Student: The target is methylated-DNA--[protein]-cysteine S-methyltransferase from Dolosicoccus paucivorans.

Target sequence: MDRLYYETFNSPIGALYAVASHTHLYYLQPVEYSEDALYIQKLQRYQGEIRQQTTPLFLTLQRQLDDYFQQKRQRFSIPLKGVGTDFQRQVWHALTHVEYGQRSSYKQIAQQVGRPKAYQAVGSAIGKKPILILQPCHRILPLNGTLSGFSAGVQRKEYLLTLESII

Starting nanobody, numbered sequentially: QVQLVESGGGLVQAGGSLRLSCAASGFTSGPYVTHWYRQAPGKEREWVAAINSGGNVIHYADSVKGRFTISRDNAKNTVYLQMNSLKPEDTAVYYCNVRVLLGGAGISSYWGQGTQVTVSA

The predicted pose of the binder on its target:
Amino acid sequence: MDRLYYETFNSPIGALYAVASHTHLYYLQPVEYSEDALYIQKLQRYQGEIRQQTTPLFLTLQRQLDDYFQQKRQRFSIPLKGVGTDFQRQVWHALTHVEYGQRSSYKQIAQQVGRPKAYQAVGSAIGKKPILILQPCHRILPLNGTLSGFSAGVQRKEYLLTLESII
Amino acid sequence: QVQLVESGGGLVQAGGSLRLSCAASGFTSGPYVTHWYRQAPGKEREWVAAINSGGNVIHYADSVKGRFTISRDNAKNTVYLQMNSLKPEDTAVYYCNVRVLLGGAGISSYWGQGTQVTVSA
């Protein structure tokens, strides 16, 4: 198993906390949510201590995030790895197929994972996705179009949707 | 302060065409998105189309897909809405809206005064 490192990035939506191995990104959330000890503790149990280090993956991530926020990049090339149940990982993988500038729904994600009636379970899994932006849960909107139900906050969801021309 | 001026509205018969323009001034270049909205008498404002500052991300409401085309000319800082195959239900005041993306997850929203489009049967 590869050792995990962390780094903090400045961004237009605030400081972001990232956790990655040399090869895969595991976590990306606002710094204040990295105090969610449950998921970070899970990563530490799986991979051991997470230490601060600037790595080539983090330099690439920083460049891609900068380009994304400047509307110069629509897709990321960084390999992702989520620690979770099989169902959670299936949902998080399905999120990566919702393209930049498109919206989707819990129903559509449920259909993509082969559980067309599992709306609440899909919503719960989406709310627990570990990697903001690159697992694009902000592109998932309820049928009435409200901006509720985003783990990183409604203001950040509105920002990302506006950035991508969805709203 | 950002200022948006719509133009190109008017009276046209069903099946006809109009081209709307939204000229923007008073802001620096950076990430932003331009939208067209419309509002018919007695109805809620309705989203029509969107284009980002690079012109490479474009979206349309289902009611106008295939008939309307949004485009931009960055040298003139102007966004266009080409409206073809117009129907009486397209009758509305059309508004240009620009949303500028700022730090701290901030968004500043600017509206033009609107331009009337009337489609007669």

Tutor: All structures and binding outcomes here are computed, not measured.

Student: The first variant swaps the binder's Pro31 to Val and Leu102 to Gly. Pro31 rests on the target's Gln71, and Leu102's backbone hydrogen-bonds to target Tyr159.

Tutor: The pair is predicted to weaken binding sharply, leaving no reliable pose. Both swaps allow more backbone motion, which may loosen the loops, but neither can be singled out.

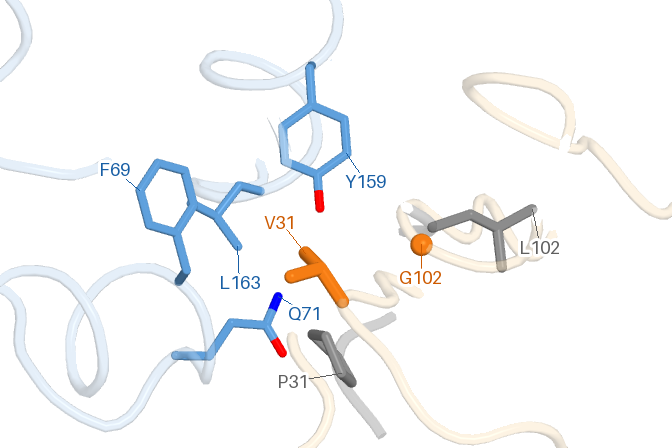
Pro31 to Val and Leu102 to Gly on the parent's pose near target Gln71 and Tyr159, with old side chains gray, new ones orange and target residues blue. Each close-up shows one of several predicted models, with close polar atoms joined by dashes; the description keeps to bonds found in a majority of the models.

Student: What about Ile51 to Val with Gly104 to Ile? Ile51 grazes target Ser165, while Gly104's backbone bonds to target Pro12 and Gln155.

Tutor: Predicted binding weakens. Val51 has no steady contact, and Ile104 keeps only the Pro12 bond. The binder's Ala105 also loses its bond to Gln155, so a branched side chain may distort this stretch of CDR3.

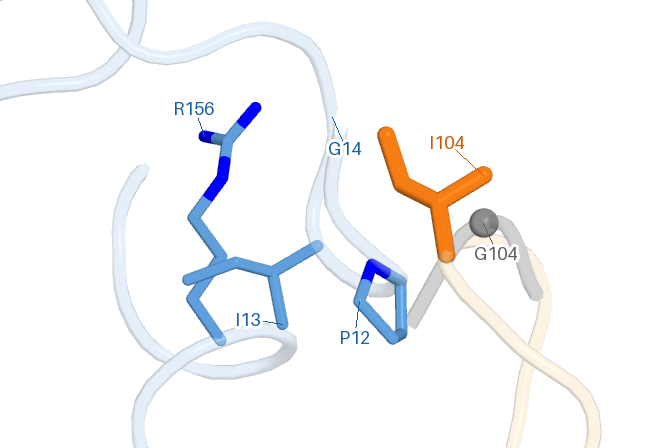
Gly104 to Ile beside target Pro12, Ile13 and Arg156.

Student: Next come Leu101 to Gln and Gly106 to Arg. Leu101 packs against target Tyr159, Thr162 and Leu163; Gly106 brushes Gln155 and Tyr159.

Tutor: Binding is predicted to weaken greatly, and the placement becomes uncertain. Glutamine probably suits that largely hydrophobic patch poorly, though arginine's bulk could also matter.

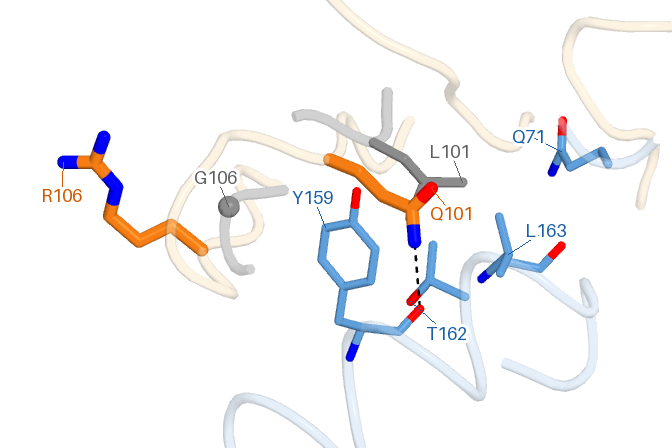
Leu101 to Gln and Gly106 to Arg near target Tyr159, Thr162 and Leu163.

Student: Suppose Ala50 goes to Leu, Ser53 to Gly and Gly104 to Ala. Ala50 skims target Ser165, Ser53 hydrogen-bonds to Gln71, and Gly104 bonds to Pro12 and Gln155.

Tutor: The prediction is much weaker binding, with no dependable pose. Glycine lacks serine's bonding hydroxyl, and the other two swaps may crowd their surroundings.

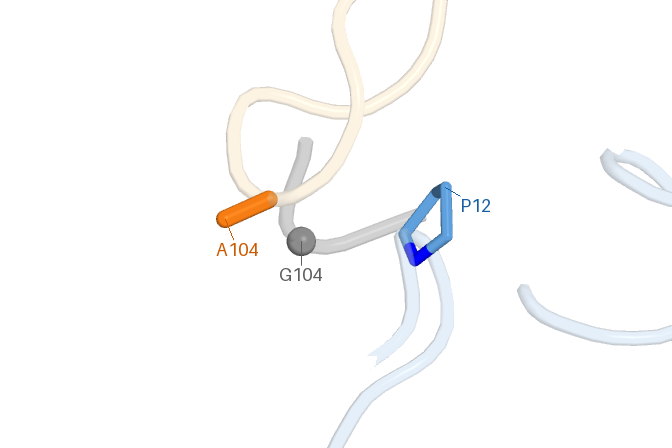
Gly104 to Ala beside target Pro12.

Student: And Tyr32 to Trp, Ala105 to Ile and Ile107 to Val? Tyr32's backbone bonds to target Gln71. Ala105 bonds to Pro12 and Gln155 while nestling against Ile13, Gln155 and Tyr159. Ile107 lies on Glu158, Tyr159 and Thr162.

Tutor: Together they are predicted to weaken binding severely, and no clear pose emerges. Isoleucine may be too large for position 105, while valine at 107 offers less packing surface.

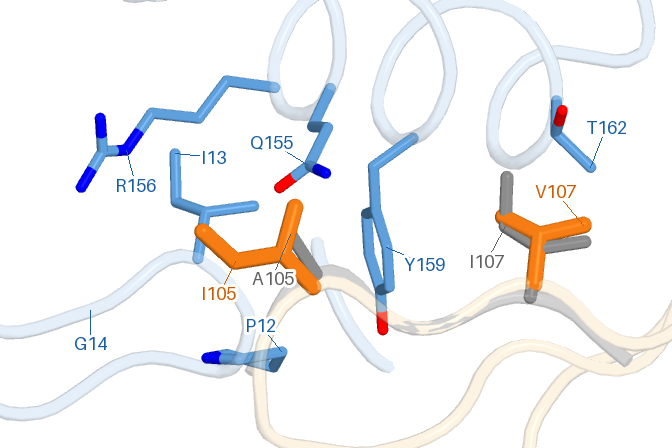
Ala105 to Ile and Ile107 to Val near target Pro12, Gln155, Tyr159 and Thr162.

Student: How about Val57 to Ser and Ala105 to Ser? Val57 leans on target Tyr100, and Ala105 sits among Pro12, Ile13, Gln155 and Tyr159.

Tutor: This is predicted to strengthen binding, so it becomes the parent. Ser57 lightly touches target Gln74, Tyr100, Glu164 and Ser165. Ser105 keeps the Pro12 bond and packs on Gln155 and Tyr159. The binder's His59 loses its bond to target Gly101, but its Asn56 gains bonds to Gln71 and Gln74, perhaps because CDR2 settles differently.

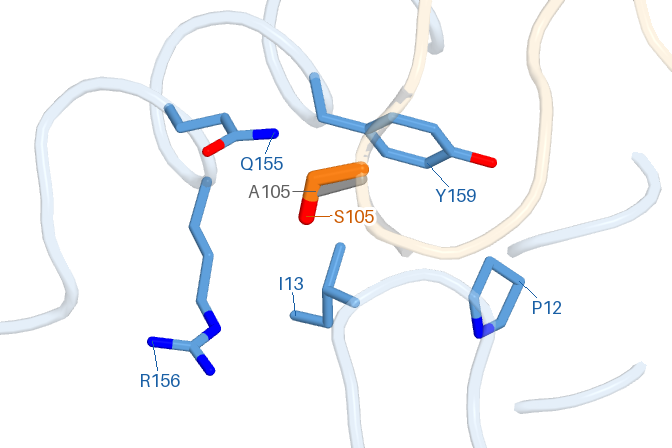
Ala105 to Ser among target Pro12, Ile13, Gln155 and Tyr159.

Student: Now take Asn56 to Tyr, His59 to Ser and Gly103 to Ile. Asn56 makes those new bonds, His59 packs on target Gly101 and Ser165, and Gly103 grazes Pro12.

Tutor: Predicted binding drops steeply. Tyr56 still bonds to Gln71 but only packs on Gln74. Ser59 trades its packing for a bond to Ser165's backbone, and Ile103 adds no contact. The missing Gln74 bond and lost packing plausibly contribute.

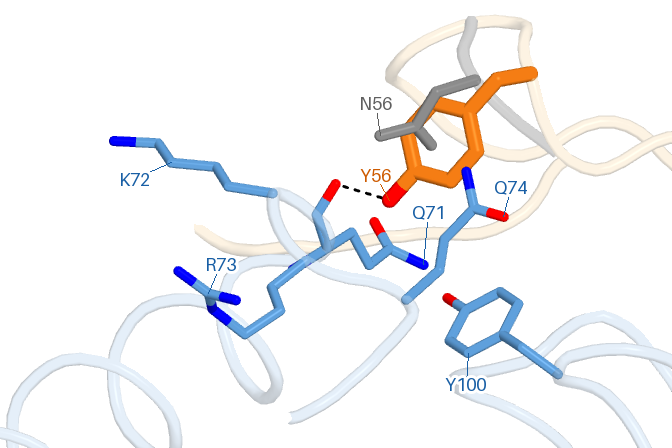
Asn56 to Tyr near target Gln71, Lys72 and Gln74.

Student: What of Arg99 to Trp with Gly106 to Asn? Arg99 lies against target Thr162 and bonds to Ile167's backbone; Gly106 skims Tyr159.

Tutor: They are predicted to weaken binding heavily, without a trustworthy pose. A rigid indole probably cannot reproduce arginine's flexible, polar reach, although Asn106 may share responsibility.

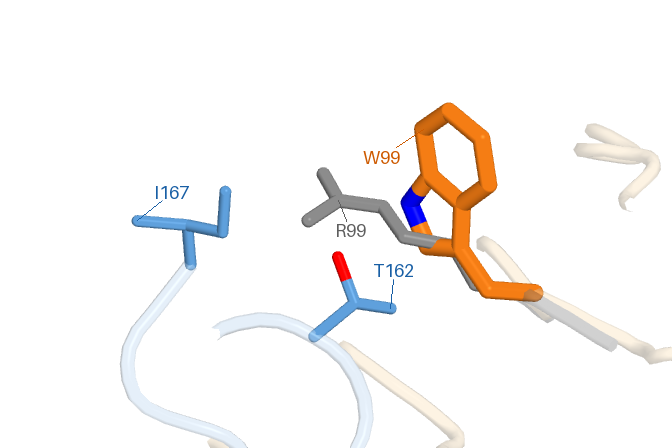
Arg99 to Trp on the parent's pose, beside target Thr162 and Ile167.

Student: Consider Gly54 to Met, Gly103 to Pro and Gly106 to Ala. Gly54 has no steady contact, while the others brush target Pro12 and Tyr159, respectively.

Tutor: Binding is predicted to strengthen, and all three carry forward. Met54 now packs on target Gln71 and Lys72, while Pro103 and Ala106 keep the same light contacts. The added packing may help, as may stiffening the loops by replacing glycines.

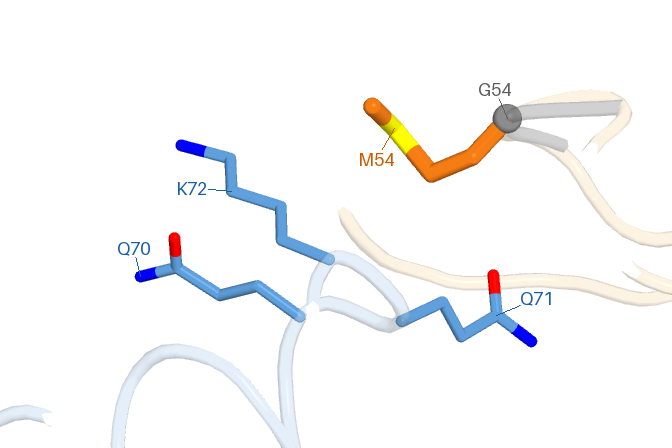
Gly54 to Met beside target Gln70, Gln71 and Lys72.

Student: Then Pro31 to Gln, Pro103 to Arg and Gly104 to Phe? Pro31 rests on target Gln70 and Gln71, Pro103 grazes Pro12, and Gly104 bonds to Pro12.

Tutor: Expect a large weakening of binding. Gln31 packs only on Gln70, though both Pro12 contacts persist. The binder's Tyr32 loses its bond to Gln71, and its Asn56 loses one to Gln74. New contacts with target Thr162, Glu164 and Ile167 apparently cannot compensate.

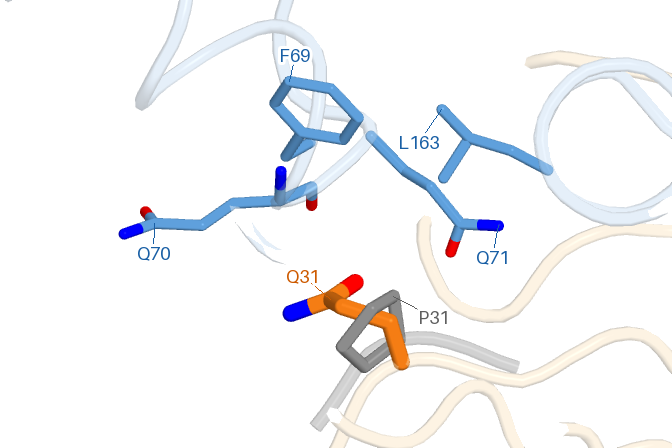
Pro31 to Gln near target Gln70 and Gln71.

Student: What happens with Arg99 to Gln and Leu101 to Ile? Arg99 contacts target Thr162 and Ile167, and Leu101 covers Tyr159, Thr162 and Leu163.

Tutor: Modelled binding weakens drastically, and the pose is unresolved. Glutamine is shorter than arginine and uncharged, while isoleucine branches closer to the backbone than leucine. Reach or shape may therefore matter, even when polarity is similar.

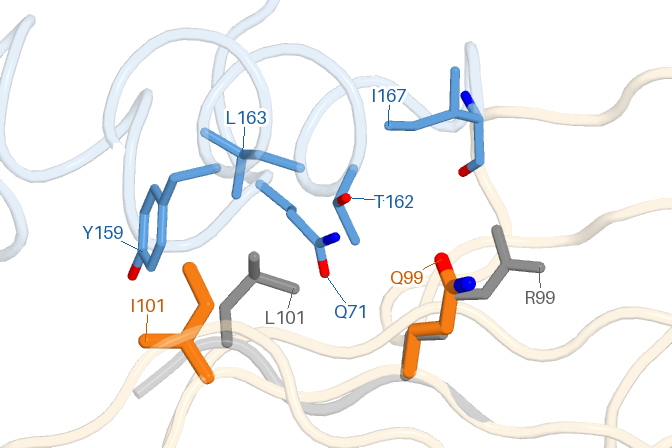
Leu101 to Ile and Arg99 to Gln on the parent's pose, near target Tyr159, Thr162, Leu163 and Ile167.

Student: Take Ser53 to Gly, Ser57 to Ala and Ile107 to Phe. Ser53 bonds to target Gln71; Ser57 skims Gln74, Tyr100, Glu164 and Ser165; Ile107 packs on Glu158, Tyr159 and Thr162.

Tutor: This set is predicted to weaken binding greatly, with no convincing placement. Ser53's hydroxyl is missing again, and phenylalanine may fit poorly against the target helix.

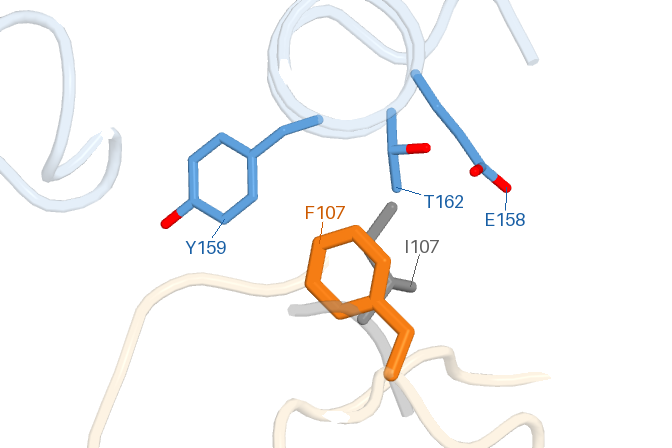
Ile107 to Phe on the parent's pose, against target Glu158, Tyr159 and Thr162.

Student: How do Met54 to His, Arg99 to Phe and Ala106 to Met fare? Met54 lies on target Gln71 and Lys72, Arg99 contacts Thr162 and Ile167, and Ala106 brushes Tyr159.

Tutor: Predicted binding is far weaker. The nanobody adopts a different pose, with Phe99 on target His93, Ala94, His97 and Gln112, and no steady contacts from His54 or Met106. That suggests the original fit has been disrupted.

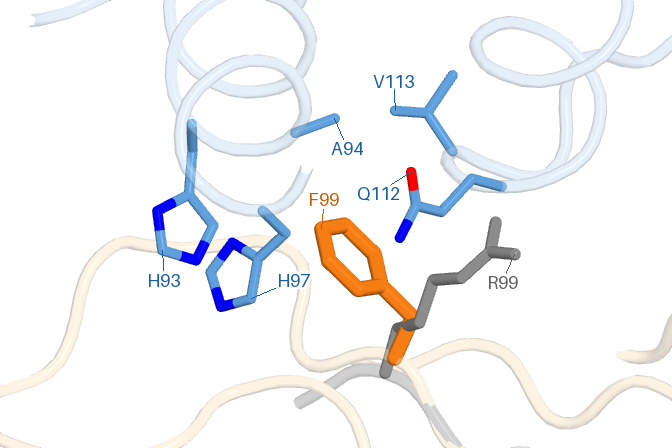
Arg99 to Phe with the parent laid onto the new pose, near target His93, Ala94, His97 and Gln112.

Student: And His59 to Arg, Val100 to Ile and Leu102 to Gly? His59 packs on target Gly101 and Ser165, Val100 has no steady contact, and Leu102 grazes Pro12 and Tyr159.

Tutor: These are predicted to strengthen binding, making this the parent. Arg59 still packs on Gly101 and bonds to the backbones of Ser165 and Ile166, a natural role for its long, hydrogen-donating side chain. Gly102's backbone bonds to Tyr159, while Ile100 stays out of steady contact. Gly102 also appeared in the first variant, so its accompanying swaps seem to matter.

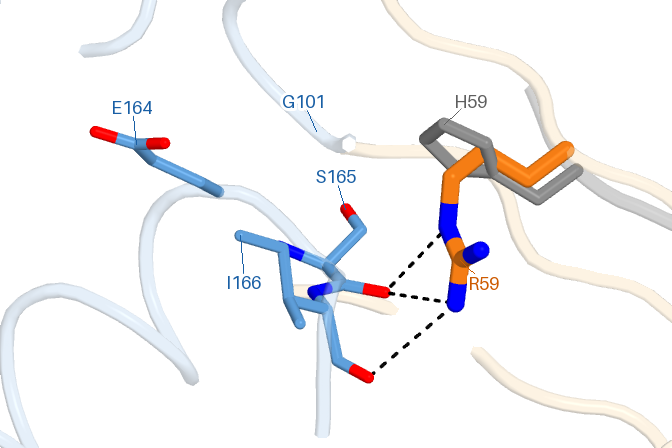
His59 to Arg near target Gly101, Ser165 and Ile166.

Student: What about Asn52 to Ser and Gly104 to Ser? Asn52 rests on target Gln71, and Gly104 bonds to Pro12 and Gln155.

Tutor: Binding weakens markedly in the prediction. Ser52 only brushes Gln71 and Ser165, and the binder's Asn56 loses a bond to Gln74, suggesting that Asn52 supports CDR2. Ser104 keeps both bonds, so the contacts show no cost there.

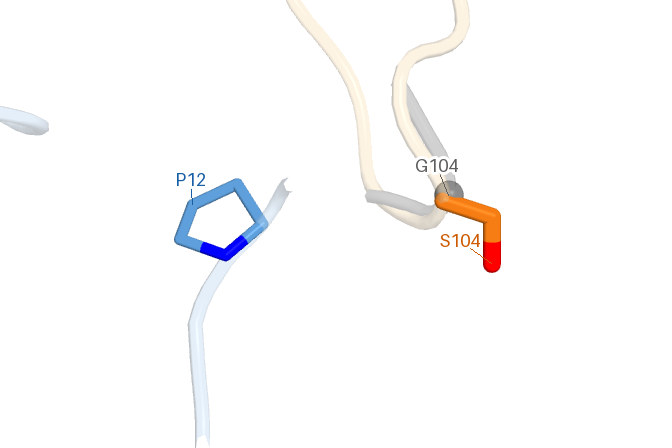
Gly104 to Ser beside target Pro12.

Student: Suppose Met54 returns to Gly and Ser105 to Ala. Met54 packs on target Gln71 and Lys72; Ser105 bonds to Pro12 and packs on Gln155 and Tyr159.

Tutor: The reversal is predicted to weaken binding. Gly54 has no steady contact, whereas Ala105 keeps serine's contacts. Lost methionine packing is the likelier cause, though it is not isolated.

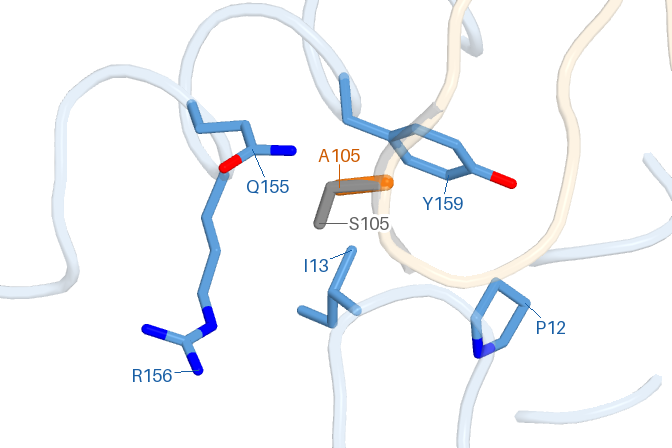
Ser105 to Ala near target Pro12, Gln155 and Tyr159.

Student: What of Pro31 to Val, Asn56 to Asp and Ala106 to Gly? Pro31 lies on target Gln70 and Gln71, Asn56 bonds to Gln71 and Gln74, and Ala106 skims Tyr159.

Tutor: They are predicted to weaken binding substantially. Val31 and Gly106 keep their contacts, but Asp56 loses its bonds, probably in part because aspartate cannot donate to Gln71's backbone carbonyl. The binder's Asn52 also stops packing on Gln71, and its Met54 on Lys72.

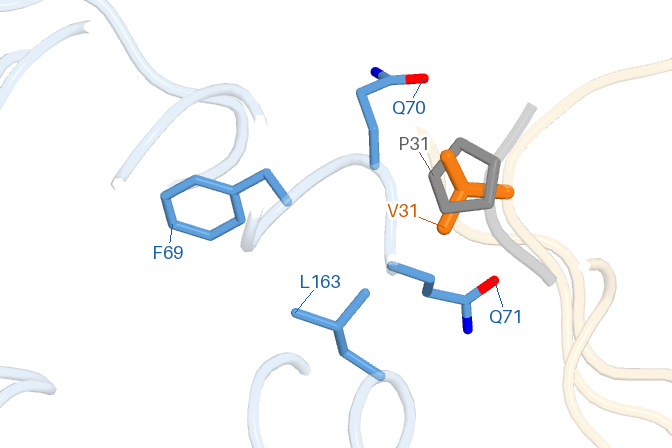
Pro31 to Val near target Gln70 and Gln71.

Student: Which design comes out best?

Tutor: The one carrying Met54, Ser57, Arg59, Ile100, Gly102, Pro103, Ser105 and Ala106. It has a confidently modelled interface and is predicted to bind far more strongly than the start.

Final sequence: QVQLVESGGGLVQAGGSLRLSCAASGFTSGPYVTHWYRQAPGKEREWVAAINSMGNSIRYADSVKGRFTISRDNAKNTVYLQMNSLKPEDTAVYYCNVRILGPGSAISSYWGQGTQVTVSA

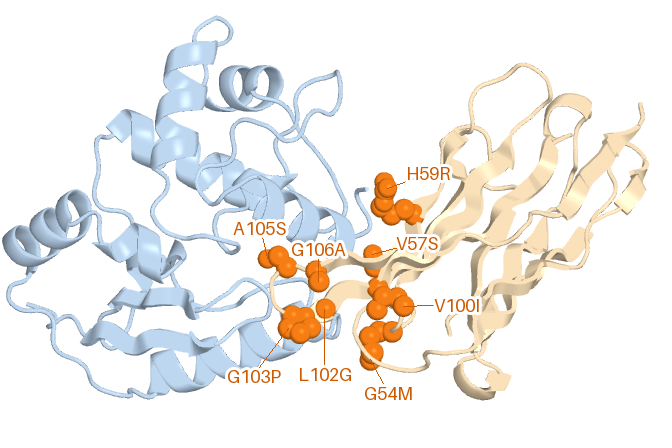
The final complex, with the target pale blue, the binder pale orange and side chains that differ from the start as orange spheres.

Student: So what does this target want from a binder?

Tutor: Around target Gln70, Gln71, Lys72 and Gln74, the predictions favor packing from the binder's Pro31, Asn52 and Met54, with hydrogen bonds from Ser53, Asn56 and Tyr32's backbone. Near the target's C-terminus, they favor Val33 against Ser165 and a long donor, Arg59, reaching the backbone.

Along the target helix from Gln155 to Leu163, they favor aliphatic Leu101 and Ile107, plus Arg99, which ends up forming a salt bridge with target Glu158. Small binder residues, Gly102, Gly104 and Ser105, let the CDR3 backbone bond to target Pro12, Gln155 and Tyr159.

Because swaps always come in groups, individual preferences remain inferences. Still, the predictions argue against any side chain at binder position 104, bulk at 105 or 106, aspartate or tyrosine at 56, and replacing Pro31, Ser53, Arg99, Leu101 or Ile107.